A lysine on a helix of POP5, a ribonuclease P/MRP protein subunit from Tubulinosematidae, lay in a site where charged residues mingled with hydrophobic ones. A 123-residue nanobody was modelled against this site and mutated step by step. Nothing was measured in a lab: every structure and every outcome was a computer prediction.

Target sequence: MVRIKFRYIGIKYSFDTLTKYNINNKTFLDIITNHIKIEHGEIGVSKLTDFQITDNYPNNNIILFRVGRESKETILKILNQIKVLNGKKCDFSILGVSGAIRNVKNKILKHLKNN

Starting nanobody: QVQLQESGGGLVQPGGSLRLSCAASGDLSRVYAMGWYRQAPGHQRELVAVKKVYGGTEYTESVKGRFTISRDNARKMVYLQMNSLKPEDTAVYYCNAGALKISGNSLKPASYWGQGTQVTVSS

In silico complex, binder last:
């Protein structure tokens, strides 16, 4: 069985400061890597499959990425555990999760229209 | 981007001791665990001991109480102290590093191996 199914995840991040922070692709990958290394060790790494950033909307603090289907719950748990970045309080909100990237992009567009 | 070099293997009598060393080089910033595996002729490679960078240590059952893994982060070294050696410990011992590799916009697990060092336990 060689069929790989993806889950696309759209997230919005915020900090508890008035200063706007942009998270670029490399910074996001470093954040995920450091959290996995600190919190999950080898177990978290073995469940991380097919992780790839597909779109980044830095002016709106939104990142769209994909993972293998079996990695979805692990990644969502990791994002929920990240509450401080660079000494500042932060939060990651889920805008959408879908097997089809178009569905998540539509939820992002709806979010942008309402905010 | 991680290179590993083992040393310290050799021929030893049953009941003897050896200390294996693994020198690590390259970018270790994404390494989450380092350890030792072994492979005897005709067998699959098996875990011996692993030490997580931020966590605990695990040993396969047959070596508990006899083998000790340790790390020297300043010297980028991992050691395996092997005491009370038995003929069934005879194998090629490999150093391993588990890491996360960034490739473009992707994040992937990666595993790095040394070339191995032979340990032979016989009379």

Residues were numbered sequentially along each chain, not by an antibody scheme. Each mutant was built from and compared with the current lead, initially the starting nanobody.

The first mutation, Y32F, altered the binder's Tyr32 in CDR1, which rested against the target's Glu42 and Val45. It left predicted binding about as it was, and the lead stayed. Phe32 kept Val45 but lost Glu42, and the binder's Leu100 lost the target's Ile36. The hydroxyl seemed dispensable.

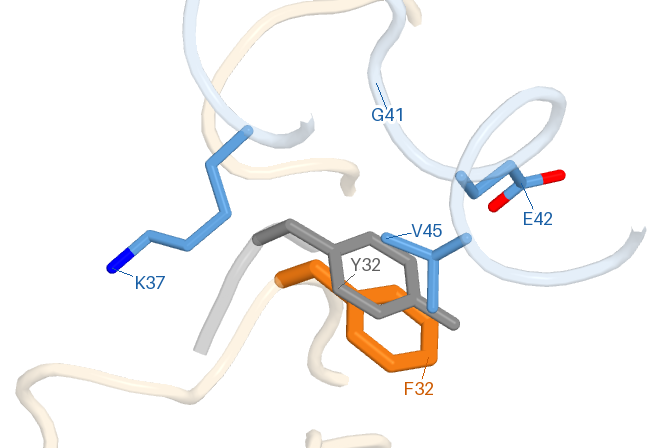
Y32F near the target's Glu42 and Val45, with the old side chain gray, the new one orange and target residues blue. Each close-up shows one of several predicted models, with close polar atoms joined by dashes; a bond that most other predictions lack is treated as absent in the text.

Y32H put histidine in place of the same tyrosine. Computed for this mutant: weaker binding. No reliable pose emerged, but a smaller, more polar ring may have covered the target's Val45 poorly.

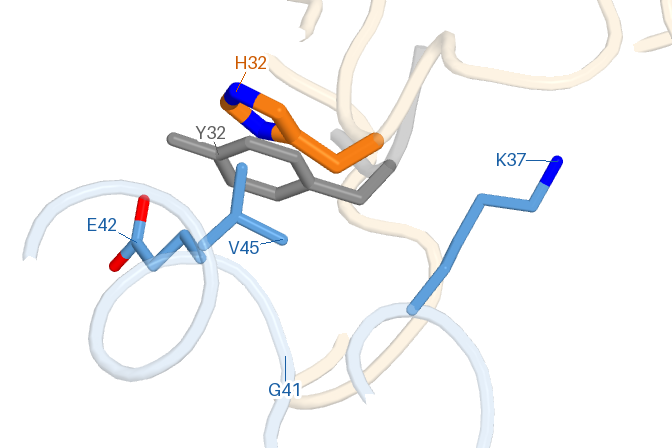
Y32H near the target's Glu42 and Val45.

P109E replaced the binder's Pro109 in CDR3, another neighbor of the target's Val45. The prediction was that it probably left the binder holding on less tightly. Its placement was uncertain, though a carboxylate would be an awkward partner for valine.

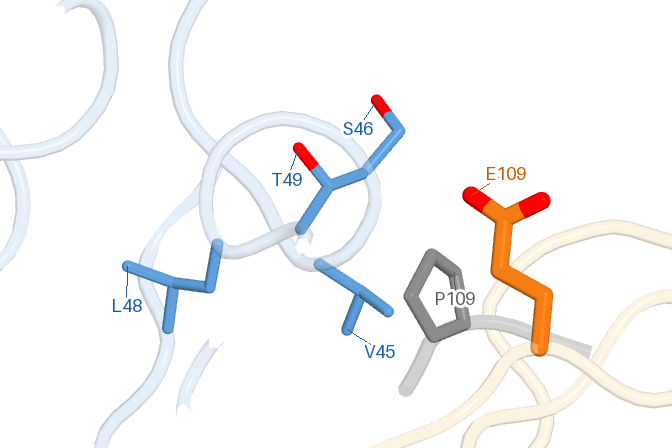
P109E near the target's Val45 and Leu48.

S29D changed the binder's Ser29 in CDR1, which made a backbone hydrogen bond with the target's Lys37. From what the model said, it likely diminished binding. Without a trustworthy pose the cause was unclear, but an acid near lysine had brought no automatic gain.

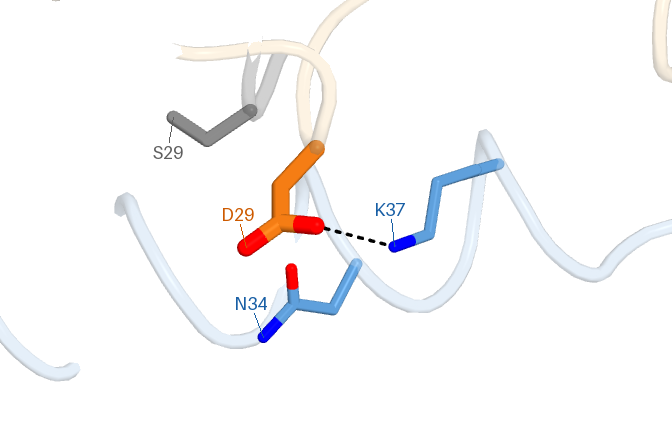
S29D near the target's Asn34 and Lys37.

S29Y put a large ring at the same position. Its predicted effect on binding was negative, again with no dependable pose. Since both replacements fared worse, serine may have suited the loop's local shape.

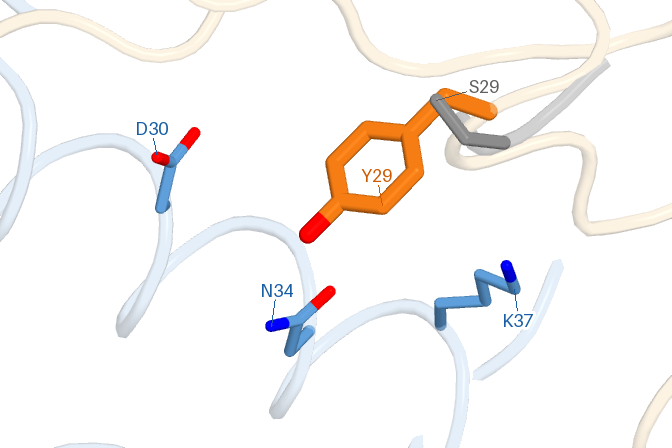
S29Y laid onto the lead's pose, near the target's Asp30, Asn34 and Lys37.

Y32L, L100R and L107F came together. Besides Tyr32, they replaced two CDR3 leucines: Leu100, against the target's Thr33, Ile36 and Val45, and Leu107, against its Ile32 and Phe51. The model suggested a binder far less potent at binding than the lead, and could not place it convincingly. Burying arginine among hydrophobic residues was a plausible cost, but no mutation could be singled out.

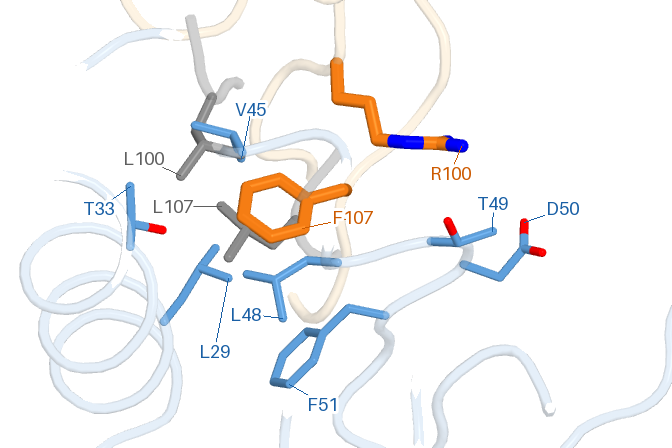
L107F and L100R near the target's Leu29, Thr33, Val45 and Phe51.

P109V returned to the proline beside the target's Val45. Predicted binding stayed about the same, as did the lead. Val109 kept that contact, although the binder's Leu100 lost it and its Arg30 left the target's Lys26 and Thr33. Set beside P109E, this suggested that nonpolar character mattered more than proline's ring.

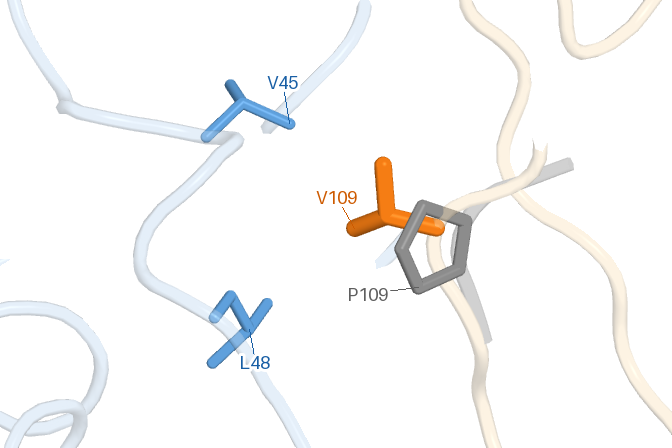
P109V near the target's Val45 and Leu48.

The next mutant combined K52W, Y54G and K108R. In CDR2, Lys52 had touched the target's Glu42, and Tyr54 its Lys37 and Ile38, while Lys108 in CDR3 had no steady partner. Computed for the trio: tighter binding, making it the current lead. Trp52 lay against the target's His40 and Gly41, Gly54 formed a backbone-to-backbone hydrogen bond with its Lys37, and Arg108 made no steady contact. Removing the tyrosine may have let the backbones approach, though credit could not be divided.

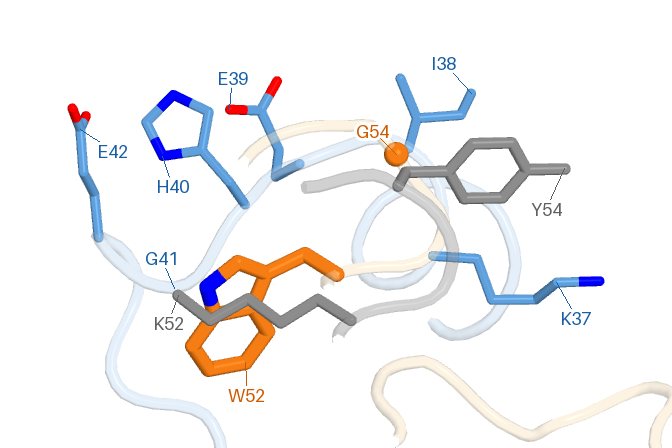
Y54G and K52W along the target's Lys37 to Glu42.

L107I reshaped the leucine that touched the target's Ile32 and Phe51 and shared a backbone hydrogen bond with the latter. In the prediction, the binder probably held on just as tightly, so the lead stood. Ile107 kept those contacts and added the target's Leu29 and Thr33, a reminder that extra contacts need not bring a gain.

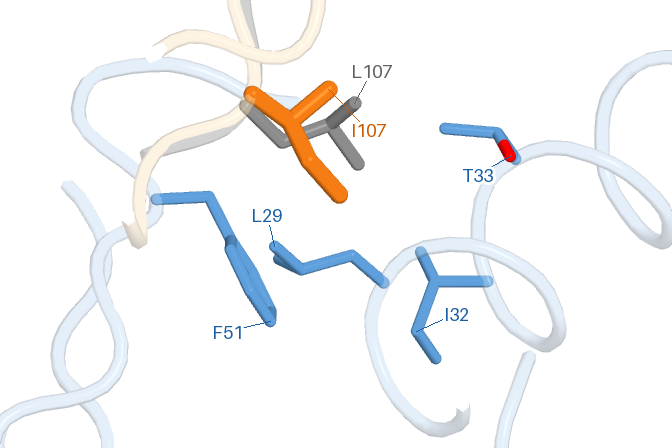
L107I near the target's Leu29, Ile32, Thr33 and Phe51.

R30Q, N105L and L107W followed. The binder's Arg30 had formed a salt bridge with the target's Asp30, and its Asn105 had hydrogen-bonded to the target's Asn25 and Ile53 backbone; Leu107 sat as before. According to the model, the set likely diminished binding greatly. No credible pose remained, and lost polar pairings or tryptophan's bulk could have been responsible.

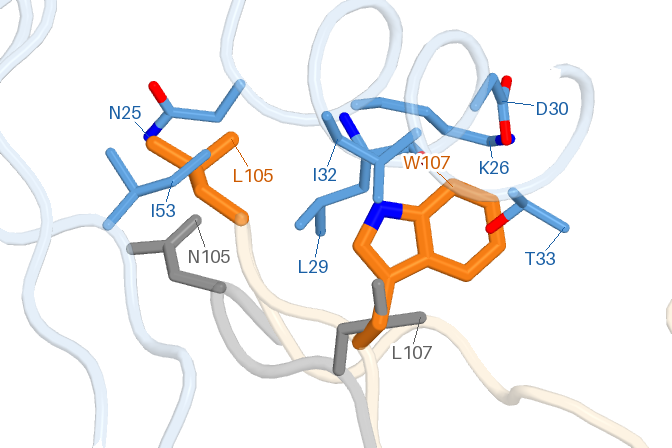
L107W and N105L laid onto the lead's pose, near the target's Asn25, Leu29, Ile32 and Ile53.

W52L, N105V and L107W changed the same two CDR3 residues, plus the tryptophan on the target's His40 and Gly41. The predicted effect was strongly negative, and the pose unresolved. Both this mutant and the preceding one lacked Asn105 and carried Trp107, so those suspects could not be separated.

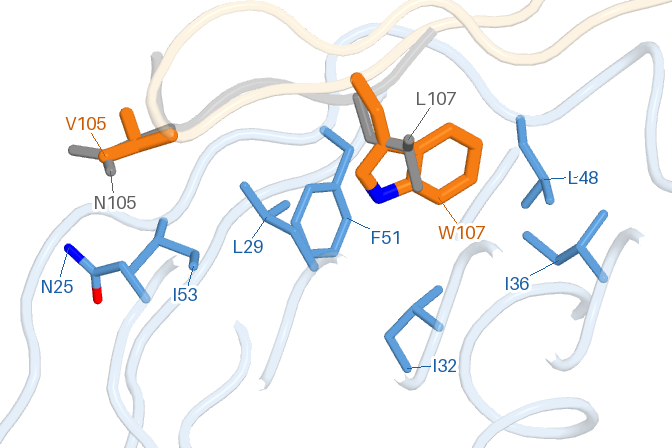
L107W and N105V near the target's Asn25, Ile32, Phe51 and Ile53.

L107F alone then replaced the leucine on the target's Ile32 and Phe51. The model suggested more potent binding, and this became the current lead. Phe107 kept both partners and reached the target's Thr33 and Ile36, although its backbone bond to Phe51 was gone. The binder's Val53, Ile102 and Ser106 also gained contacts. A phenyl ring probably filled this hydrophobic patch better than leucine or isoleucine, a benefit not apparent in the earlier triple mutant containing it.

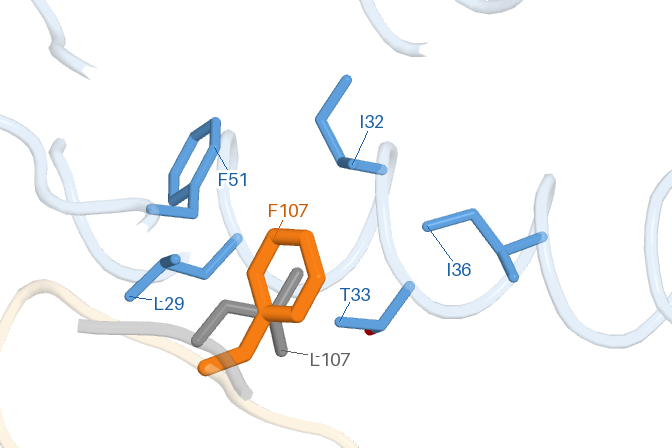
L107F near the target's Ile32, Thr33, Ile36 and Phe51.

W52S, G55M and I102M came next. In this lead, the binder's Trp52 and Gly55 had no steady partners, while its Ile102 touched the target's Leu29 and Thr33. What the three did to predicted binding was weaken it. Met102 kept both contacts, Ser52 grazed the target's Gly41 and Glu42, and Met55 brushed its His40 and Gly41. The contacts did not explain the decline.

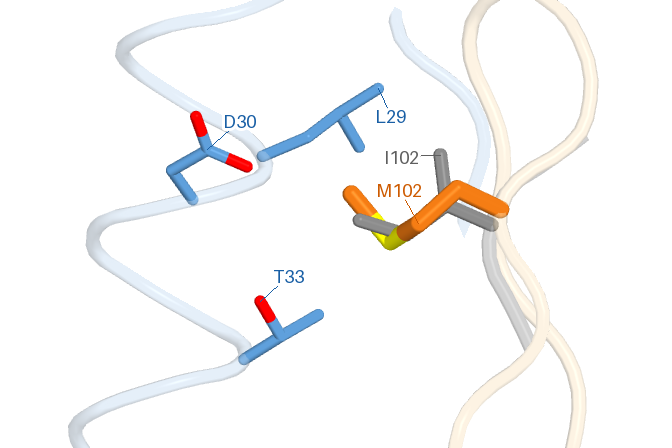
I102M near the target's Leu29, Asp30 and Thr33.

V31G, L100M and F107R altered the binder's Val31, which only skimmed the target's Lys37, along with Leu100 on its Thr33 and Ile36, and Phe107 in the hydrophobic patch. Computed for this combination: much weaker binding, with no reliable pose. A charge in that patch was the likeliest cause, though it was not tested alone.

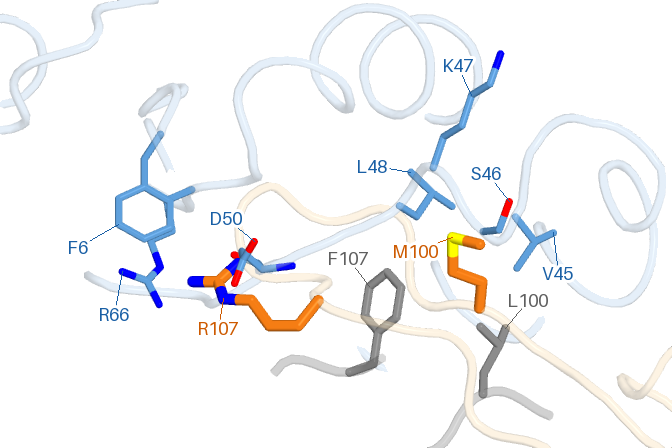
F107R and L100M laid onto the lead's pose, with the target's Val45, Leu48 and Asp50.

Y32F reappeared with M34V and L100F. In the binder, Tyr32 now touched the target's Lys37 and Val45, Met34 had no steady partner, and Leu100 lay on the target's Thr33 and Ile36. By prediction, the mutant probably bound more tightly, and it became the current lead. Phe32 kept its contacts, Val34 made none, Phe100 added the target's Val45, and Phe107 reached its Leu48. Since Y32F had been neutral in the starting nanobody, fuller packing by Phe100 was an attractive but unproven explanation.

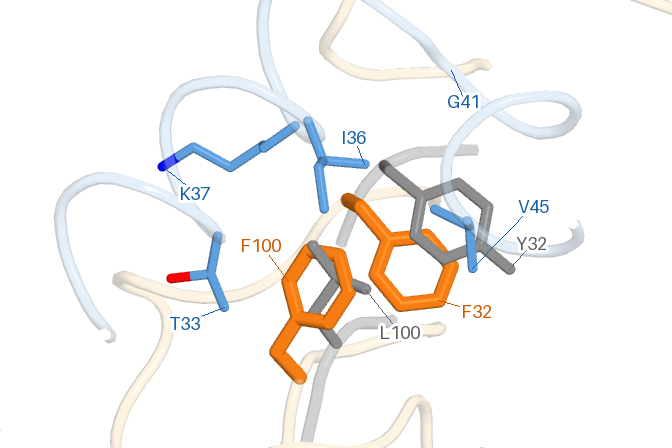
L100F and Y32F near the target's Thr33, Ile36, Lys37 and Val45.

G54A added a methyl group to the binder's glycine that hydrogen-bonded with the target's Lys37 backbone. From what the model said, it likely enhanced binding, and it was carried forward. Ala54 kept the bond and packed against the target's Ile38. Alanine seemed to restore a contact that tyrosine had made while still letting the backbones meet.

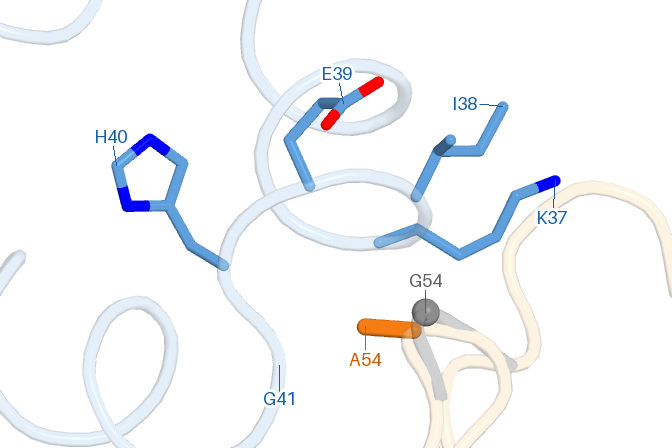
G54A near the target's Lys37 and Ile38.

K101R exchanged a CDR3 lysine that had no steady contact with the target. Its predicted effect was about neutral, and it was not kept. Arg101 found no partner either, which probably explained the indifference.

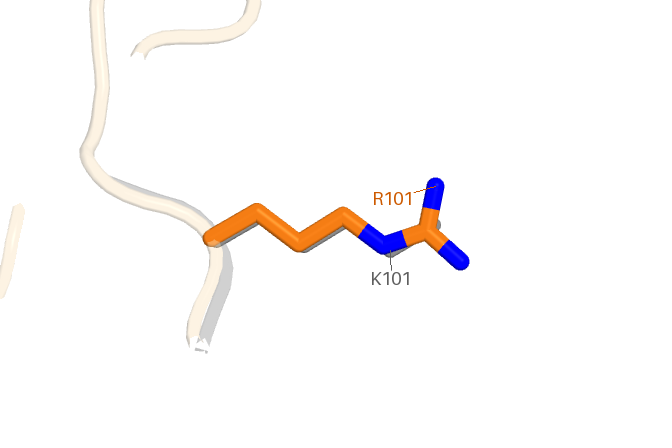
K101R, with no target residue close enough to be drawn.

F32Y, E58Y and N105Y were then combined. The binder's Phe32 had touched the target's Lys37 and Val45, its Glu58 sat near the like-charged Glu42, and its Asn105 engaged the target's Asn25 and Ile53. The model suggested far less potent binding than the lead's. Tyr32 kept its contacts and Tyr58 removed the like-charge pairing, but Tyr105 lost Asn25 while holding Ile53, and Phe107 lost the target's Leu48. The missing Asn25 hydrogen bond may have mattered, although position 105 was never changed alone.

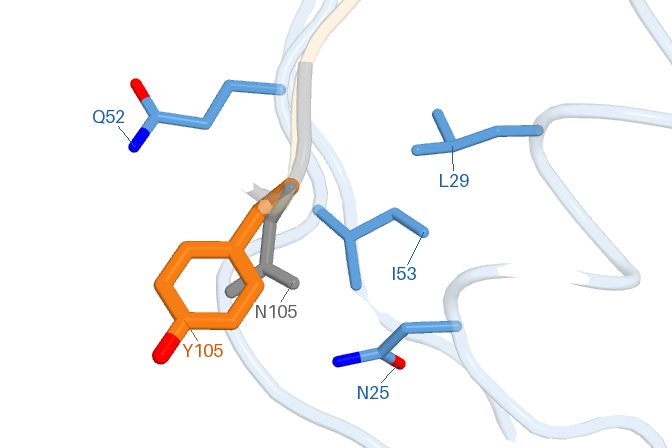
N105Y near the target's Asn25, Gln52 and Ile53.

The best design was therefore the G54A mutant, which differed from the start by Y32F, M34V, K52W, Y54A, L100F, L107F and K108R. It had a confidently modelled interface and was predicted to bind far better than the starting nanobody.

Final nanobody: QVQLQESGGGLVQPGGSLRLSCAASGDLSRVFAVGWYRQAPGHQRELVAVKWVAGGTEYTESVKGRFTISRDNARKMVYLQMNSLKPEDTAVYYCNAGAFKISGNSFRPASYWGQGTQVTVSS

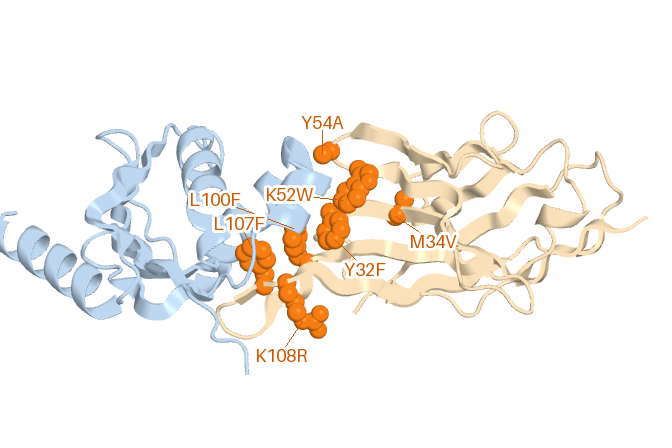
The final complex, with the target pale blue, the binder pale orange and side chains that differ from the start as orange spheres.

The predictions favored hydrophobic cover for the target's Ile32, Ile36, Val45, Leu48 and Phe51. In the binder, that meant phenylalanine at 107 and, less certainly, at 100, phenylalanine or tyrosine at 32, and proline or valine at 109. At the target's Lys37 and Ile38, they favored serine at binder position 29 and a small residue at 54, preferably alanine, that allowed backbone pairing. Every lead retained Asn105 and Arg30, the starting partners of the target's Asn25 and Asp30, though neither was tested alone, nor was Trp52. The predictions argued against histidine at 32, aspartate or tyrosine at 29 and glutamate at 109. More tentatively, they disfavored replacing Asn105, putting tryptophan at 107, or pushing arginine into the hydrophobic patch from 100 or 107.